The target was a DUF2630 family protein from Actinomycetes, possibly a single domain of it. Its binding site combined a helical surface, where charged and nonpolar side chains mingled, with a neighboring acidic loop. The binder was a nanobody, and both chains are numbered sequentially, without an antibody scheme. The structures were modeled, and every effect on binding is a prediction drawn from them, not a measurement.

Target sequence: MAEKDIDAPDWVDQDLLTKDEAAERLDEEIVLVRERLARLEAGSAGPDPESAIAMVRRRLVAMEELRTSLREELETAAP

Starting nanobody: EVQLVESGGGLVEAGGSLRLSCVASGLTSSIKGMAWFRQVPGQEREFVSHINWGGGSTYYADSVKGRFTISRDNAKNAMYLQMNELKPDDTAVYYCAATESGVITYDNADLYAFWGQGTQVTVSS

Modelled complex:
Amino acid sequence: MAEKDIDAPDWVDQDLLTKDEAAERLDEEIVLVRERLARLEAGSAGPDPESAIAMVRRRLVAMEELRTSLREELETAAP
Amino acid sequence: EVQLVESGGGLVEAGGSLRLSCVASGLTSSIKGMAWFRQVPGQEREFVSHINWGGGSTYYADSVKGRFTISRDNAKNAMYLQMNELKPDDTAVYYCAATESGVITYDNADLYAFWGQGTQVTVSS
């Protein structure tokens, strides 16, 4: 039986991945963004580091929310 | 790091048309998608349209479907927004945005890492 699309997704996949592959890709991207945030917080360089940190934090939160949404969709699609 | 520069804004009568351009420079190979957002002072940025950089799939806010068309030119690292049948409600500063992320919700501004400075569009009645 084909996987059901429970909601019209607001997310996009640039590489035409399955939901499982998209969740894995997002996990990898989150690690990279967390590392960027840690570097900014530890030894901020450049102009206006507080704005850069705030923007990266908001992006990380949004990525983690999307990961949660994708994982929930995968759970509801399992037989 | 990516730099985005918008152009093409201006004053137009209701029912008219404008074409916005956004040119990307710098590490443009990292771009996975681009979008237009718009903002009226005192309000949140509103999603307008998104285009995938690889496959070219397009997405639109309901308020602009059928009137606006997003497109891209890979050779110029440029994205365009053709705006037809303009209404006074379309008056806003239009921002170009880009994401490095392969997986996003296209209407969430927080998922776009790079932003232009904006171009004003004013639609008079």

At the outset, the binder's CDR3 loop made most of the contacts. Its Glu100, Ser101 and Ala113 met target Arg59, its Asp110 paired with Arg58, and its Leu111 rested on Ala62 and Met63. Binder residues 102 to 106 ran along the target's loop, forming backbone hydrogen bonds.

When introduced into this binder, Thr105Trp improved predicted binding. In CDR3, threonine had packed against target Asp10 and Trp11. Tryptophan kept both and reached Glu65 and Leu66, so its broad ring probably buried more surface. Elsewhere, binder Lys32 gained a salt bridge to target Asp15, while binder Ile104 lost its packing on Val12. This became the running best.

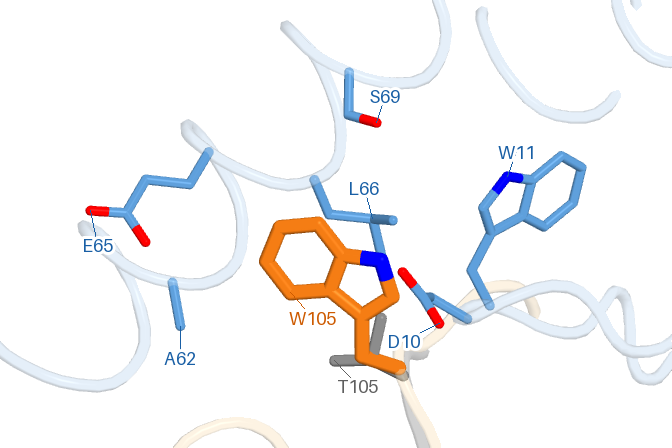
Thr105Trp near target Asp10, Trp11, Glu65 and Leu66, with the old side chain gray, the new one orange and target residues blue. These views use one predicted model apiece and draw its polar contacts as dashes; the text follows the consensus of the predictions, so the two can differ.

Next, Gly102Leu was examined. Predicted binding was greatly diminished, and the edit was dropped. This CDR3 glycine had hydrogen-bonded through its backbone to target Gln14 and Glu29. Leucine may have crowded that particular arrangement, but no reliable pose emerged to confirm it.

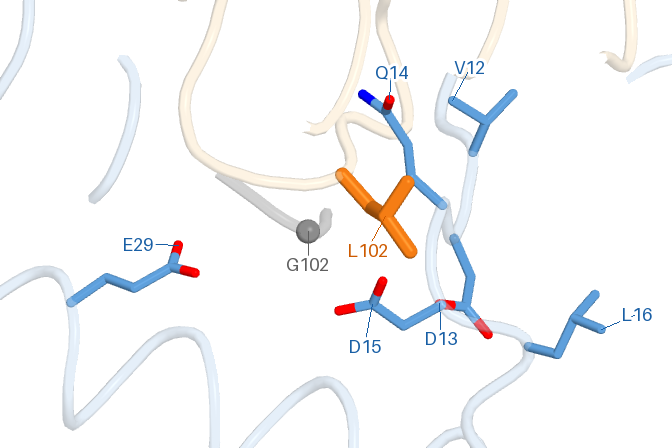
Gly102Leu laid onto the earlier pose, near target Gln14 and Glu29.

The thing to know about Gly54Asp/Gly102Leu is that it sharply weakened the modeled interaction. Gly54, in CDR2, had only grazed target Gln14. An aspartate there did not rescue the leucine variant, which again lacked a trustworthy pose and was set aside.

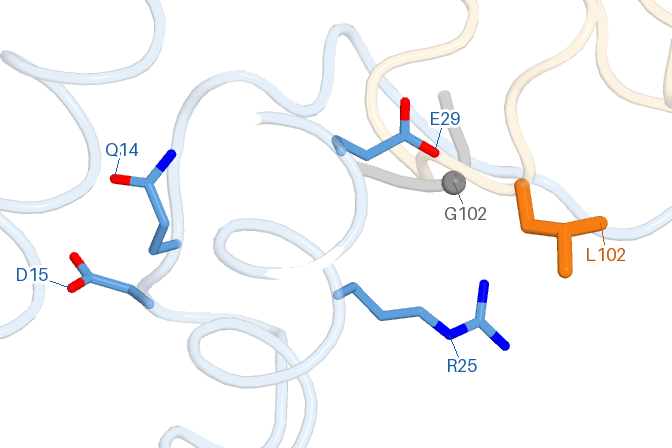
The Gly102Leu edit near target Gln14, Asp15, Arg25 and Glu29.

Introducing Gly33Ser/Asp110Phe/Leu111Asp severely impaired predicted binding, leaving no dependable pose. Gly33, in CDR1, had merely brushed target Gln14. The other edits removed the charge that paired with Arg58 and put a charge where leucine had covered Ala62 and Met63. Either mismatch could have been costly.

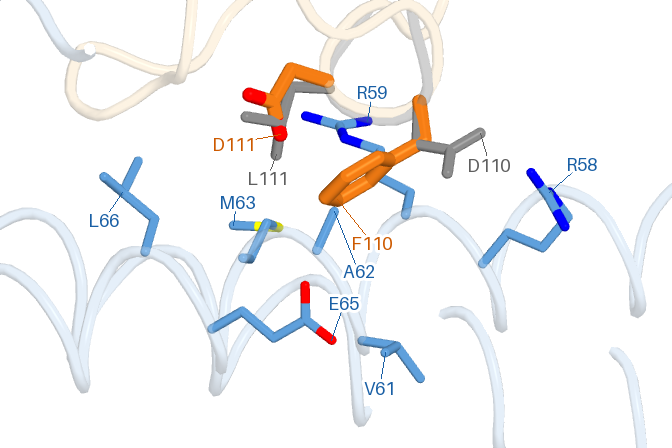
Asp110Phe/Leu111Asp laid onto the earlier pose, near target Arg58, Ala62 and Met63.

Asn52Arg was then examined alone. Computed binding fell steeply. This CDR2 asparagine had packed against target Gln14, and the longer arginine may not have fitted in this setting, although the pose was too uncertain to tell. The tryptophan design remained the running best.

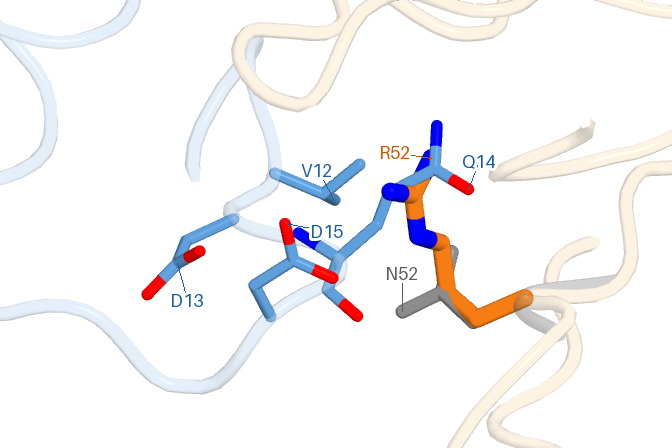
Asn52Arg laid onto the earlier pose, near target Asp13, Gln14 and Asp15.

The point about Gly33Ala/Glu100Asp is that it strengthened the predicted interaction. In the running best, Glu100 had been only loosely touching target Glu29, Arg36 and Arg59. The shorter aspartate formed a salt bridge with Arg59, while Ala33 made no lasting contact. The pose shifted, bringing binder Glu1 into a salt bridge with target Arg36 and binder Val103 against Arg25. Binder Lys32 lost its contacts with Gln14 and Asp15 but escaped the like charge of Arg25. Better charge pairing was a plausible cause, though neither edit was isolated. Both were carried forward.

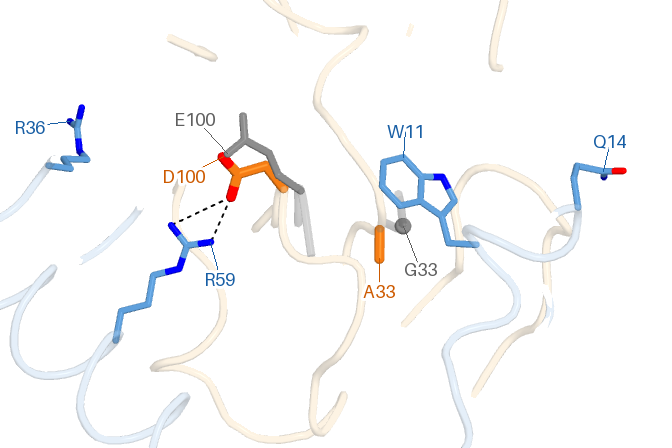
Gly33Ala/Glu100Asp near target Trp11, Gln14, Arg36 and Arg59.

When placed in this new running best, Ala113Tyr greatly impaired predicted binding. Both residues packed against target Arg59, so the contacts alone did not explain the loss. The pose moved, perhaps to accommodate the ring, and alanine stayed.

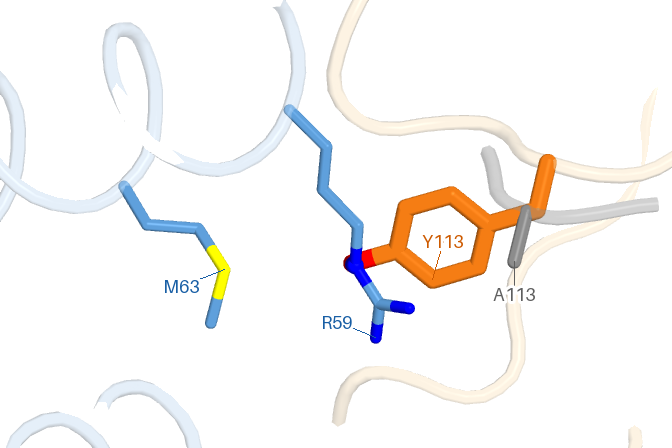
Ala113Tyr near target Arg59 and Met63.

Ala33Arg/Tyr59Val/Trp105Thr was examined next. Modeled binding was essentially unaffected. In a shifted pose, Arg33 gained a salt bridge to target Asp15, and binder position 59, in CDR2, had no steady contact before or after. Tryptophan had by then been packing on target Lys4, Glu65, Leu66 and Ser69, whereas threonine just grazed Leu66. Gain and loss may have canceled, and the edits were not kept.

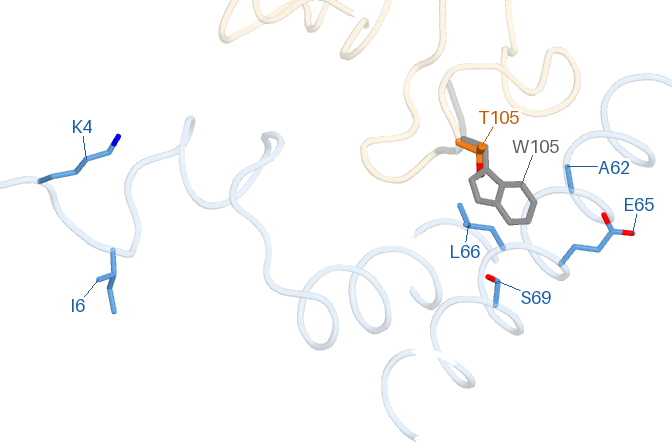
The Trp105Thr edit near target Lys4, Glu65, Leu66 and Ser69.

What matters about Leu111Gly/Ala113Asn is that it greatly weakened the predicted interaction, with no credible pose. Glycine removed the nonpolar side chain covering target Ala62 and Met63, and asparagine put a larger, polar group where alanine had met Arg59. Both changes could have loosened the packing on this helix.

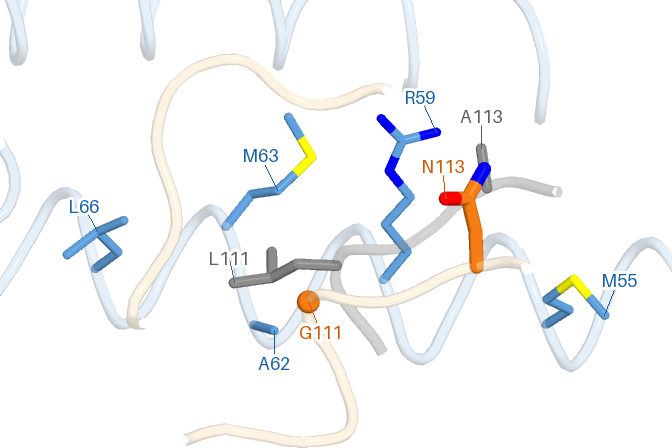
Leu111Gly/Ala113Asn near target Arg59, Ala62 and Met63.

Once introduced, Ser101Glu/Ile104Leu/Leu111Tyr badly impaired computed binding and left the pose unresolved. Ser101 had hydrogen-bonded to target Arg59, Ile104 had brushed Leu66, and Leu111 had covered Ala62 and Met63. Glutamate can pair with arginine, but extra bulk at 101 or 111 may have spoiled the fit.

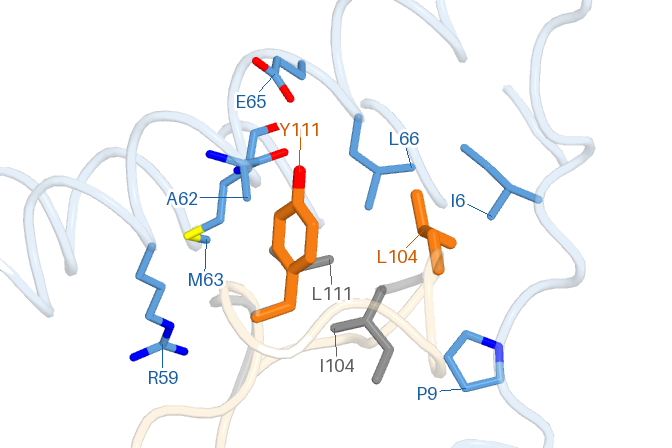
Ile104Leu/Leu111Tyr laid onto the earlier pose, near target Ala62, Met63 and Leu66.

Asn52Arg/Gly102Leu was examined as a pair. Predicted binding was much diminished. The pose shifted, and Arg52 packed against target Trp11 and Asp13 without a salt bridge, where asparagine had only grazed Trp11. Leu102 also met Trp11 and kept the backbone hydrogen bond to Glu29, while binder Asp100 gained a salt bridge to Arg36. These added contacts did not account for the decline, and the pair was set aside.

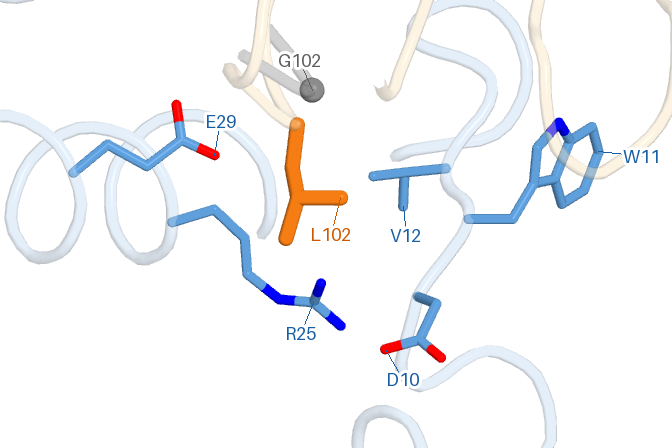
The Gly102Leu edit near target Trp11, Arg25 and Glu29.

The thing to note about Lys32Arg/Ile104Phe/Ala113Tyr is that it sharply weakened the modeled interaction. Binder Lys32 and Ile104 had lightly touched target Val12 and Leu66, respectively, and no reliable pose showed their replacements at work. Tyrosine beside Arg59 had already scored a large loss alone, so it may have been sufficient here.

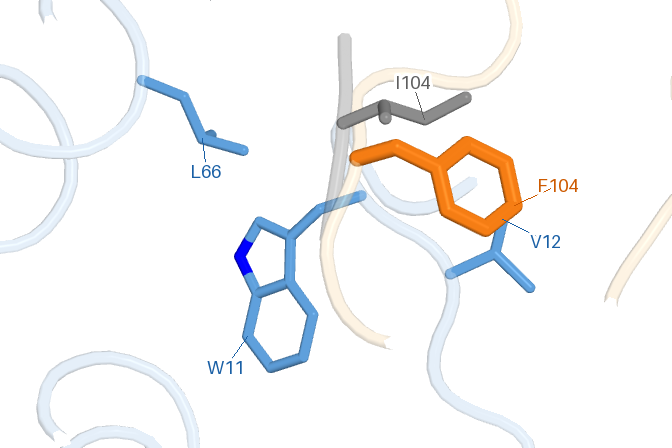
The Ile104Phe edit near target Trp11, Val12 and Leu66.

When added to the running best, Ser30Thr/Ile31Val/Ser101Gly severely impaired predicted binding, and no convincing pose remained. The two CDR1 positions had made no steady contact. Suspicion therefore fell on the loss of the serine hydroxyl, a hydrogen-bond partner for target Arg59, although indirect effects from CDR1 were possible.

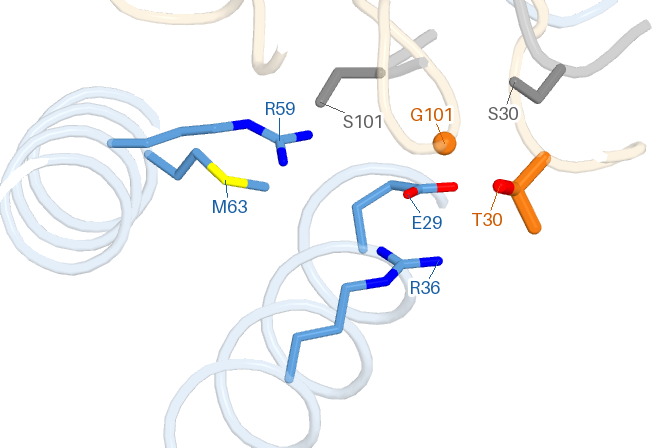
Ser30Thr/Ser101Gly near target Glu29, Arg36 and Arg59.

Gly102Tyr was then examined. Computed binding was about the same. Tyrosine kept the backbone hydrogen bond to target Glu29 and added packing on Gln14 and Arg25, but binder Val103 lost its own packing on Arg25. The position evidently could hold a large side chain, though this apparent trade was not carried forward.

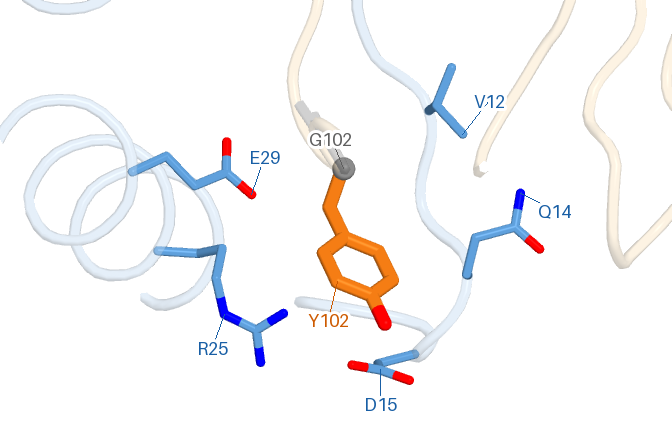
Gly102Tyr near target Gln14, Arg25 and Glu29.

The point about Lys32Met/Ser57Lys/Thr99Leu is that it greatly weakened the predicted interaction. Binder Lys32 and Thr99 had only skimmed target Val12 and Arg59, respectively, and Ser57, in CDR2, had no steady partner. Such slight contacts did not explain the loss, and the variant gave no dependable pose.

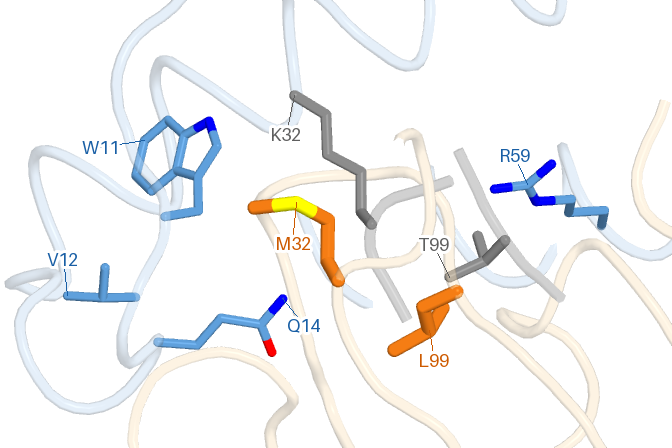
Lys32Met/Thr99Leu near target Val12, Gln14 and Arg59.

When introduced together, Asn52Arg/Gly102Leu/Trp105Thr improved predicted binding, and all three edits were kept. In a shifted pose, Arg52 formed salt bridges with target Asp13 and Asp15, replacing asparagine's faint touch on Trp11. Leu102 packed against Arg25 and retained the backbone hydrogen bond to Glu29, and binder Val103 added another to Glu29. Thr105 gave up tryptophan's broad packing and only brushed Leu66. This design differed from the much poorer Asn52Arg/Gly102Leu variant only at 105, so the smaller residue probably allowed a pose in which arginine could engage the acidic loop.

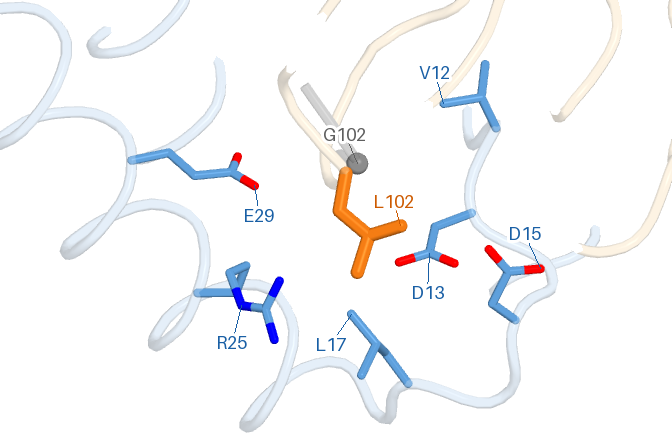
The Gly102Leu edit near target Asp13, Asp15, Arg25 and Glu29.

That design was the best overall, carrying Gly33Ala/Asn52Arg/Glu100Asp/Gly102Leu with position 105 back at threonine. Its predicted binding was far better than the starting design's, although the modeled interface was only moderately certain.

Final nanobody: EVQLVESGGGLVEAGGSLRLSCVASGLTSSIKAMAWFRQVPGQEREFVSHIRWGGGSTYYADSVKGRFTISRDNAKNAMYLQMNELKPDDTAVYYCAATDSLVITYDNADLYAFWGQGTQVTVSS

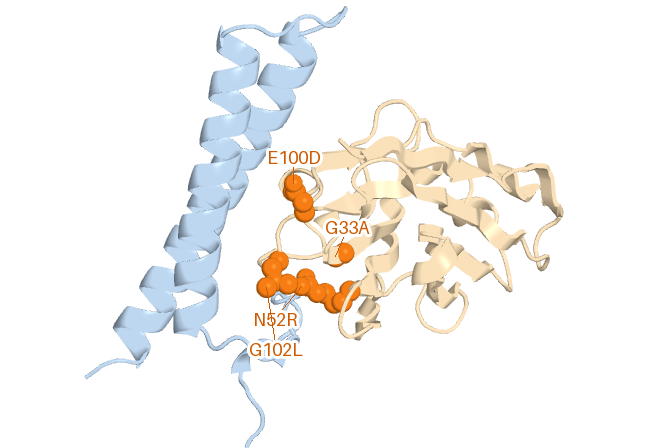
The whole final complex, with the target pale blue, the binder pale orange and side chains that differ from the start as orange spheres.

For this target, the predictions favored a CDR3 that matched the helical arginines: aspartate at binder position 100 and serine at 101 for target Arg59, and aspartate at 110 for Arg58. Nonpolar packing came from leucine at 111 on target Ala62 and Met63, a small alanine at 113 against Arg59, leucine at 102 on Arg25, and valine at 103 on Ala22, Arg25 and Leu26. The backbone at 102 and 103 served target Glu29, and arginine at 52 complemented Asp13 and Asp15.

The predictions argued against tyrosine at 113 and, less directly because the edits came in groups, against replacing Ser101, Asp110 or Leu111. They also argued against combining Arg52 or Leu102 with tryptophan at 105: that pair was favored only with the smaller threonine there.